# Design review of a minibinder for a Streptomyces flavoprotein domain-containing protein

The target is a flavoprotein domain-containing protein from Streptomyces.

Target sequence: MTPQVLYLIACAAGPTQRDVLPKAEAMLVAPLSCTSLNKWANGIADTLAIGLVSEGVNMGVPVLAMPYFNQAQGRQPAVPRSVADLRAQNVKYLDGPAGYELHPPKQGAPAAFPWERALRALEEVVSG

Starting binder sequence: RQEIIEVNPNPDKRLIYLVMKFNLDGDGSEEDVEEMIDLAVEAARRRPELRFRIIIDVEPADN

The two are predicted to dock like this:
Amino acid sequence: MTPQVLYLIACAAGPTQRDVLPKAEAMLVAPLSCTSLNKWANGIADTLAIGLVSEGVNMGVPVLAMPYFNQAQGRQPAVPRSVADLRAQNVKYLDGPAGYELHPPKQGAPAAFPWERALRALEEVVSG
Amino acid sequence: RQEIIEVNPNPDKRLIYLVMKFNLDGDGSEEDVEEMIDLAVEAARRRPELRFRIIIDVEPADN
């Protein structure tokens, strides 16, 4: 039985999905939208990817997150609550000067997203 | 919608999940999403000792 067929059988059985997937050294959630931040912090794992990340946190896999949204979205009162909740779960939330500083409305640019900063933070976690 | 990209796919390498979560309810556009994905893949390729499984999820503005 090939690894792919075994994986499919395990997924159909349900609760062993992560037991047949390769274990990750770390997980990085970047960019992280404001909507996804709030859903994740409130336990709304409405995608397979956030479900995997949530289980990784509970299993002690290092998880980092870097936000990408504008300052008006960031003033939403749910955002500071959501960030505090993720940090309490030991998620490294990479904001501010050492991460991504939120941009003014309509001033976002993909080229300004600091991928090298995010990946260096990831590398430090997997080296340690 | 959802997409999966593998970068540096060598089973002997250290596995990293990169989860990209976009929502089109802000300043973003489909073109910005595509540019961000290209930049992420290029950054991942500069780290050939890491195997990336990139999971991309784009939520429409009316969700």

All structures and outcomes here are computed predictions, not laboratory measurements.

## Lysine in place of both Met20 and Leu50

This candidate is predicted to bind far worse than the parent sequence. Met20, on the binder's second strand, packs against target Pro31 and Trp115. With lysine there the binder shifts, and position 20 lies by target Tyr7, Leu8 and Thr47 instead. Loop position 50 only grazes the target in either form, so losing methionine's fit against two nonpolar rings is the likelier cause.

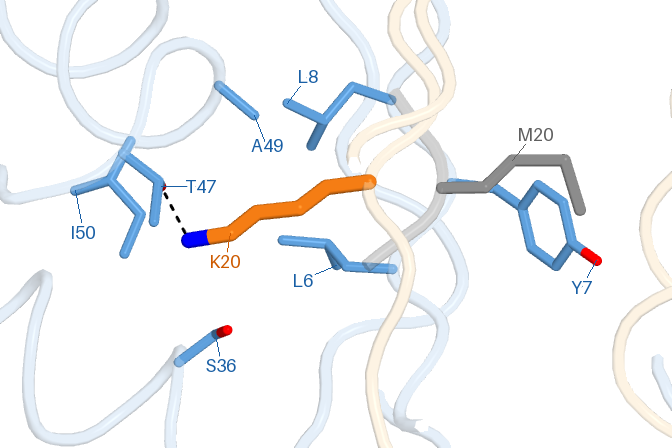
Lysine in place of Met20 near target Tyr7, Leu8 and Thr47, with the old side chain gray, the new one orange and target residues blue. Only one of the repeated predictions is pictured each time, with dashes for its possible hydrogen bonds; the text follows the consensus of the predictions, so the two can differ.

## Glycine in place of Leu15 and Ala43, isoleucine in place of Met20, glutamate in place of Asp57

Together these mutations are predicted to bind worse, and the binder moves. Gly15 keeps a backbone hydrogen bond to target Glu25 but has no side chain to cover target Pro22, Lys23 and Ala24. Ile20 and the helix's Gly43 both lose target Trp115, while Glu57 pairs with the backbone of target Leu6. Lost nonpolar packing at several places may explain the decline.

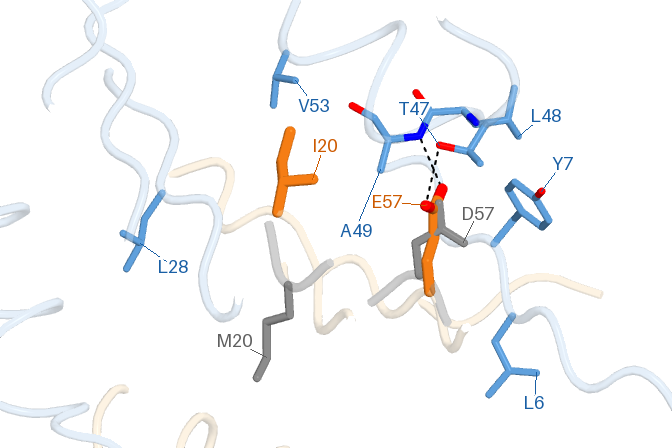
Isoleucine in place of Met20 and glutamate in place of Asp57 near target Leu6, Tyr7 and Leu28, with the old binder laid onto the new pose.

## Phenylalanine in place of Leu39, proline in place of Ala40, valine in place of Arg47, methionine in place of Ile55

Binding is predicted to be far worse. The binder's Arg47 forms salt bridges with target Glu116 and Glu123, whereas the short, neutral valine only packs on Glu123. Phe39 trades target Pro110 for Trp115, and Met55 reaches target Leu52. Pro40 still touches target Trp115, but proline cannot donate a backbone hydrogen bond and may strain the binder's helix.

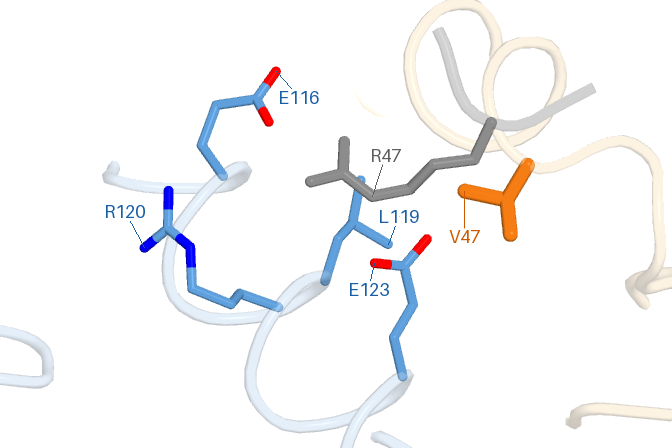
Valine in place of Arg47 beside target Glu116, Leu119 and Glu123.

## Phenylalanine in place of Arg14, histidine in place of Leu15

The pair is predicted to bind worse than the parent sequence. In the loop before the binder's second strand, Phe14 gives up a salt bridge to target Glu25 and a hydrogen bond to the backbone of target Val126. His15 keeps its backbone pairing but packs only on target Pro22, losing Lys23 and Ala24. The two effects cannot be separated here.

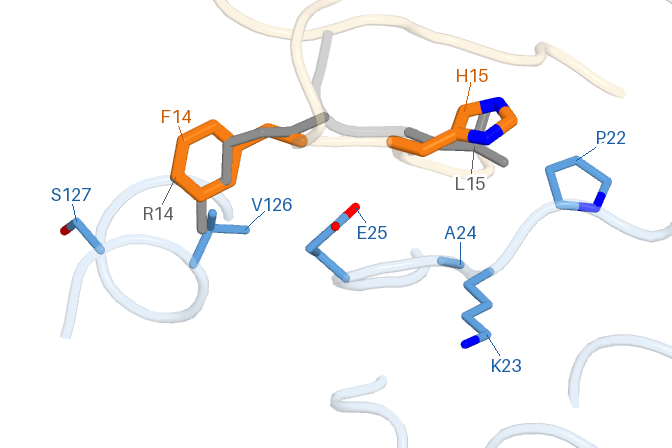
Phenylalanine in place of Arg14 and histidine in place of Leu15 near target Pro22, Glu25 and Val126.

## Asparagine in place of Tyr17, methionine in place of Leu50

This candidate is predicted to bind worse. Asn17 preserves the backbone hydrogen bonds to target Ala26 and Leu28 but no longer reaches target Leu52, which suggests that tyrosine's large ring matters. Met50 adds packing on target Glu123, while the binder's Val19 loses target Ala49.

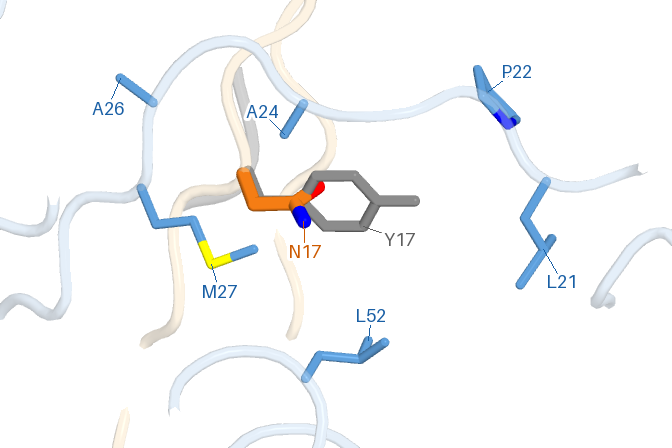
Asparagine in place of Tyr17 among target Ala24, Met27 and Leu52.

## Methionine in place of Tyr17, valine in place of Leu39, histidine in place of Arg47, leucine in place of Phe52

The prediction is for worse binding. Met17 is nonpolar and touches target Pro22, yet like asparagine it misses target Leu52. Val39 swaps target Pro110 for Trp115, and His47 offers a hydrogen bond to target Glu116 where there were two salt bridges. On the binder's third strand, Leu52 loses phenylalanine's contact with target Leu119. Any of these losses could contribute.

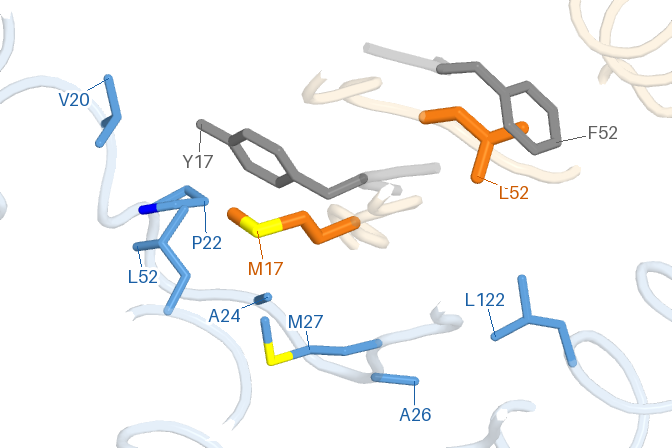
Methionine in place of Tyr17 and leucine in place of Phe52 near target Met27, Leu52 and Leu122.

## Glutamine in place of Leu15, phenylalanine in place of Leu18

These two mutations are predicted to bind worse than the parent sequence. Gln15 still packs on target Pro22 and Ala24, losing only Lys23, and Phe18 adds target Ala30 to its contacts with Leu28 and Trp115. Such small contact changes do not explain the result well.

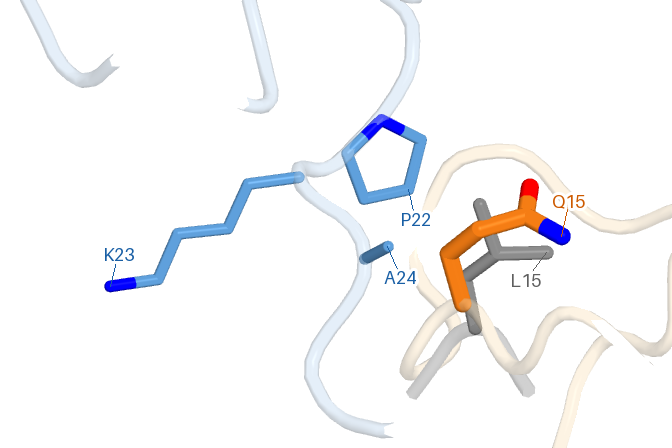
Glutamine in place of Leu15 beside target Pro22, Lys23 and Ala24.

## Isoleucine in place of Gln2, valine in place of Leu15, serine in place of Leu39, histidine in place of Phe52

The candidate is predicted to bind far worse, in a shifted position. Ser39 loses target Pro110, His52 makes no stable contact, and Val15 packs only on target Pro22. Position 2 stays peripheral. Stripping nonpolar surface from three separate contact points probably loosens the interface.

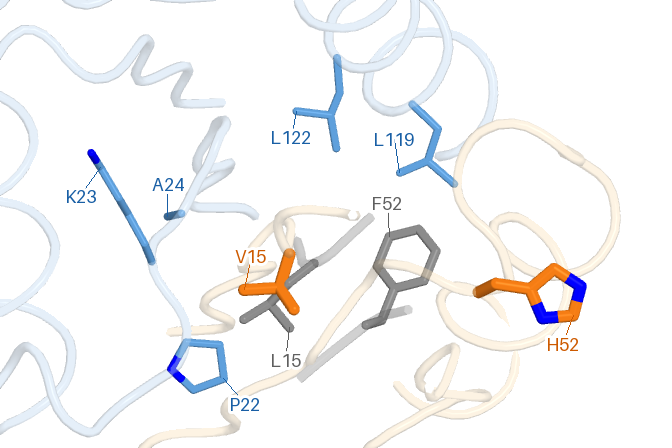
Valine in place of Leu15 and histidine in place of Phe52 near target Pro22, Ala24 and Leu119.

## Leucine in place of Lys21, threonine in place of Ala44

This candidate is predicted to bind better and becomes the parent sequence. Leu21 keeps the second strand's backbone hydrogen bonds to target Pro31 and Ser33, and exchanges packing on target Ile50 for Val29. Lysine had no salt bridge here, so an uncharged side chain plausibly suits the site better. Thr44 in the helix only brushes target Leu119, as alanine did, and the binder's Asp57 gains a hydrogen bond to target Thr47.

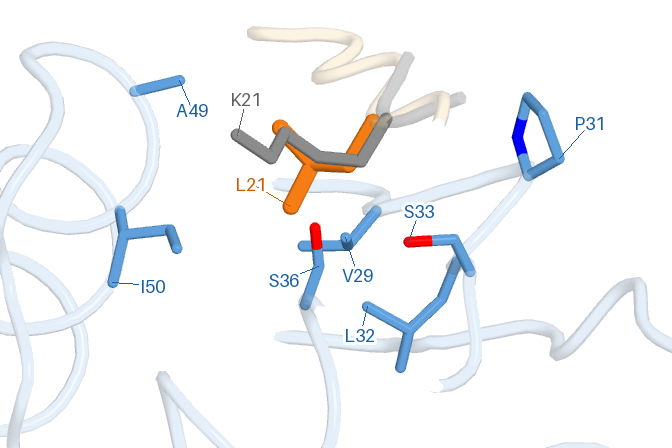
Leucine in place of Lys21 among target Val29, Pro31 and Ser36.

## Methionine in place of both Ile16 and Phe22

Predicted binding is about the same, so the parent sequence stays. Met16 keeps target Leu122 and trades Ala26 for Glu25 and Val126. Met22 packs on target Pro31 as phenylalanine does. Both strand positions seem to tolerate another sizeable nonpolar residue.

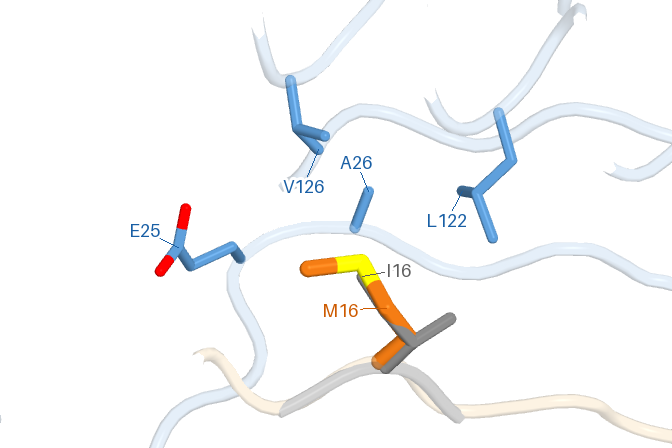
Methionine in place of Ile16 near target Glu25, Leu122 and Val126.

## Isoleucine in place of Asp32, methionine in place of Ala43

These helix mutations are predicted to bind worse, and the binder shifts. Ile32 moves from target Pro110 to Trp115, while Met43 leaves Trp115 for target Leu119, Leu122 and Glu123. The binder's Leu18 also loses that tryptophan. Larger nonpolar side chains may push the helix out of its original fit.

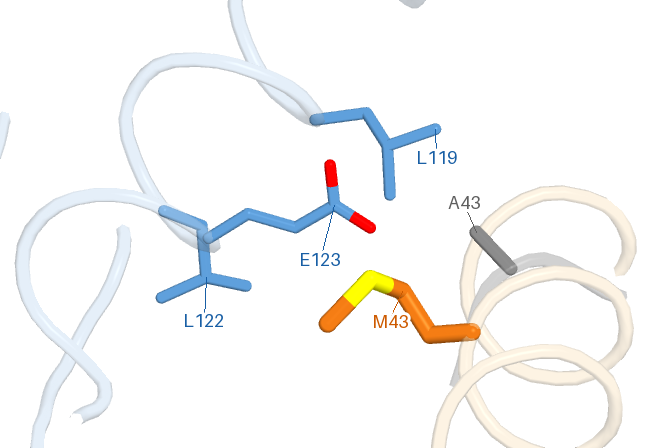
Methionine in place of Ala43 beside target Leu119, Leu122 and Glu123, with the old binder laid onto the new pose.

## Glutamine in place of Asn23, leucine in place of Arg53

The pair is predicted to bind better, and both mutations enter the parent sequence. The longer Gln23 adds a hydrogen bond to target Thr35. On the third strand, Leu53 packs against target Pro3, a nonpolar match where arginine made little contact. New hydrogen bonds also link binder Tyr17 to the backbone of target Pro22, and binder Asp25 to target Gln73. Either mutation could supply the gain.

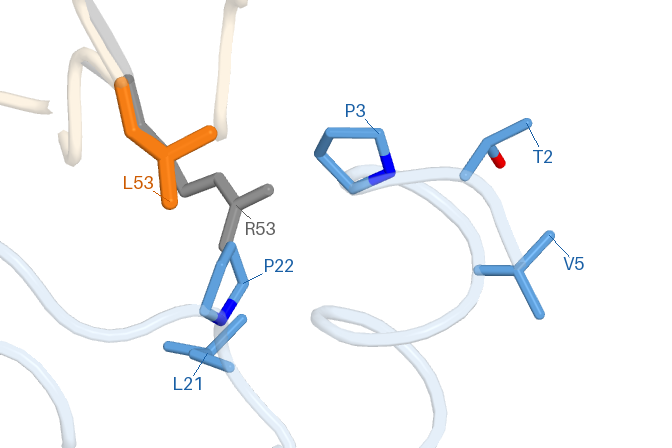
Leucine in place of Arg53 near target Pro3 and Pro22.

## Proline in place of Arg14, lysine in place of Gln23, valine in place of Gly28, glutamine in place of Glu49

This candidate is predicted to bind better and takes over as the parent sequence. Val28 gives a binder loop new packing on target Tyr68. Gln49 hydrogen-bonds to target Glu123, where glutamate set one negative charge beside another. These gains may outweigh the losses, as Pro14 retains only packing on target Glu25 and Lys23 drops the hydrogen bond to target Thr35. The salt bridge from Arg14 therefore looks dispensable.

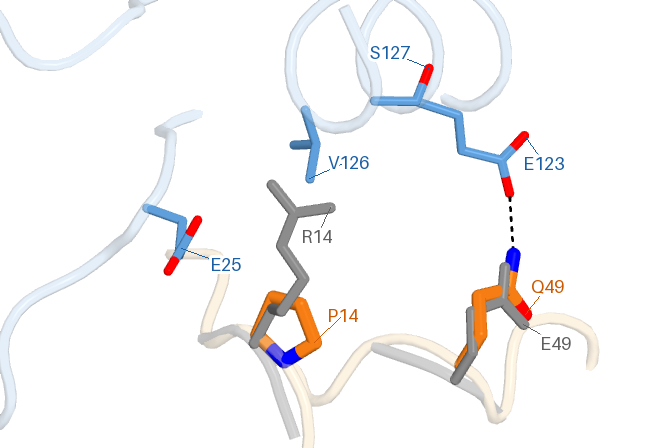
Proline in place of Arg14 and glutamine in place of Glu49 near target Glu25, Glu123 and Val126.

## Alanine in place of Ile4, serine in place of Tyr17, glutamate in place of Leu18, leucine in place of Phe22

Binding is predicted to be far worse, and the binder cannot be placed with confidence. In the parent sequence, Ile4 packs on target Gln4 and Tyr7, Tyr17 on Ala24, Met27 and Leu52, Leu18 on Leu28 and Trp115, and Phe22 on Pro31. Shrinking three of these and putting a charge at the nonpolar site of Leu18 probably undermines the core of the interface.

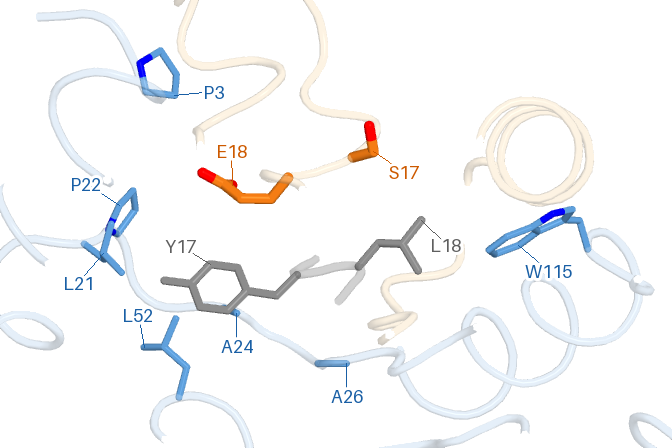
Serine in place of Tyr17 and glutamate in place of Leu18 near target Ala26, Leu52 and Trp115, with the candidate laid onto the earlier design's pose.

## Aspartate in place of Glu6, leucine in place of Val19, glutamate in place of Arg46 and Asp57

The candidate is predicted to bind about as well as the parent sequence, which is retained. Leu19 adds packing on target Ala49, and Glu57 hydrogen-bonds to target Thr47 and the backbone of Leu48 and Ala49. Glu46, however, turns a salt bridge with target Glu116 into a pairing of like charges. Gains and losses may cancel, with position 6 remaining marginal.

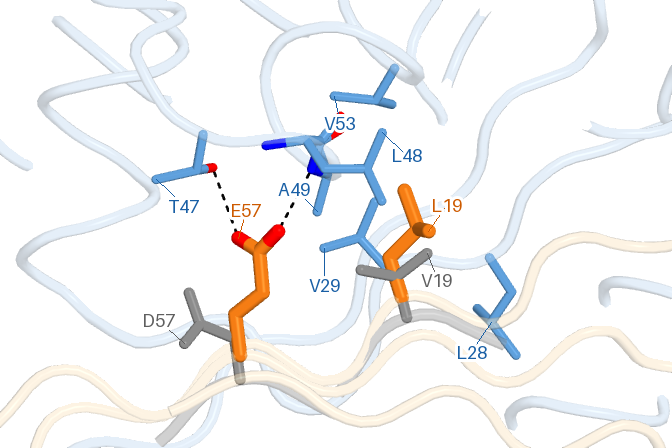
Leucine in place of Val19 and glutamate in place of Asp57 near target Val29, Thr47 and Ala49.

## Serine in place of Gln2, phenylalanine in place of Ile4, isoleucine in place of Thr44, tyrosine in place of Arg46

This set is predicted to bind worse. Phe4, on the first strand, leaves target Gln4 and Tyr7 for Cys11, Leu21 and Leu48, and binder Tyr17 loses target Leu52, perhaps through crowding. Tyr46 gives up the salt bridge to target Glu116. Ile44 packs on target Leu119 as threonine now does, and Ser2 has no lasting contact.

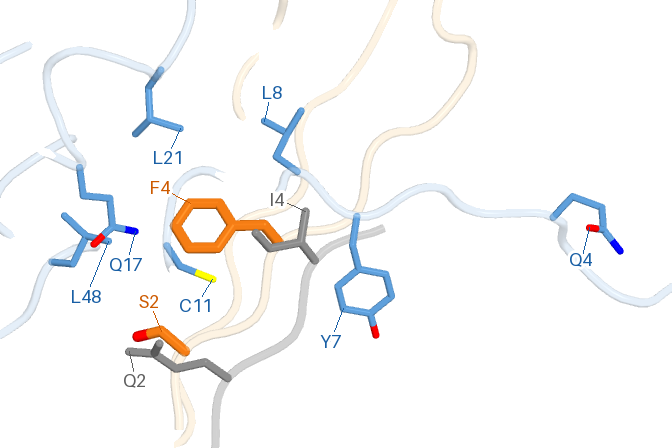
Phenylalanine in place of Ile4 and serine in place of Gln2 near target Tyr7, Cys11 and Leu48.

## Tyrosine in place of Leu39, valine in place of Ile55

Predicted binding is essentially unchanged, and neither mutation is kept. Unlike the other replacements at this position, Tyr39 holds on to target Pro110, and it adds Ala111. Val55 exchanges target Tyr7 for Ala49. Each swap preserves nonpolar packing, which may be why little changes.

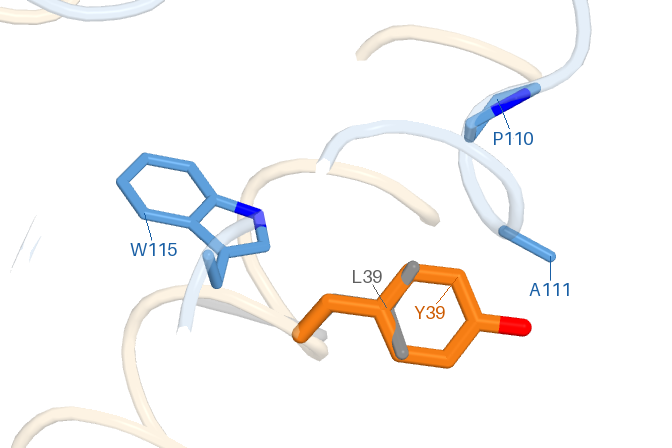
Tyrosine in place of Leu39 beside target Pro110, Ala111 and Trp115.

## The final design

The best design carries Pro14, Leu21, Lys23, Val28, Thr44, Gln49 and Leu53. It is predicted to bind far better than the starting binder, with a confidently modelled interface.

Final binder sequence: RQEIIEVNPNPDKPLIYLVMLFKLDGDVSEEDVEEMIDLAVEATRRRPQLRFLIIIDVEPADN

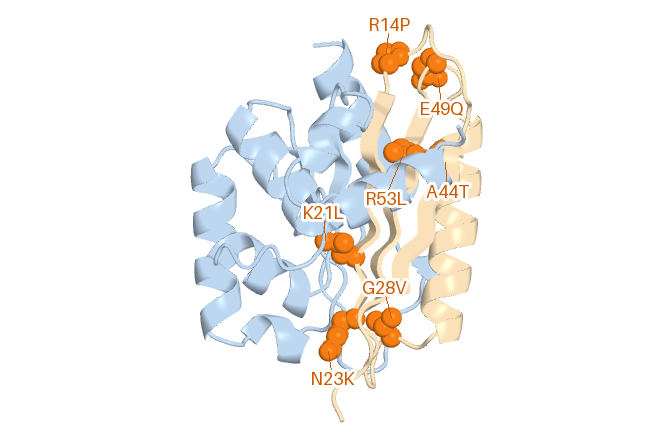
The final complex, with the target pale blue, the binder pale orange and side chains that differ from the start as orange spheres.

## What this target wants from a binder

The predictions favor a mostly nonpolar binder strand, from position 15 to 22, whose backbone pairs with the target between Glu25 and Ser33. Every candidate mutated at Leu15, Tyr17, Leu18 or Met20 is predicted to bind worse, though always alongside other mutations. Tyr17 supplies a ring that reaches target Leu52, while Leu18 and Met20 cover target Trp115. Leucine appears to suit position 21, and methionine seems tolerated at 16 and 22.

Along the binder's helix, the predictions favor alanine at 40 and 43 against target Trp115, and leucine or tyrosine at 39 against target Pro110. Beyond it, they favor Arg47 facing target Glu116 and Glu123, neutral glutamine at 49, and Phe52 on target Leu119. Nonpolar residues at 28 and 53 also accompany predicted gains.

The changes to avoid are charges at 18 or 20, smaller or polar replacements for the large nonpolar contacts, proline within the helix, and either glycine or a bulky residue at 43.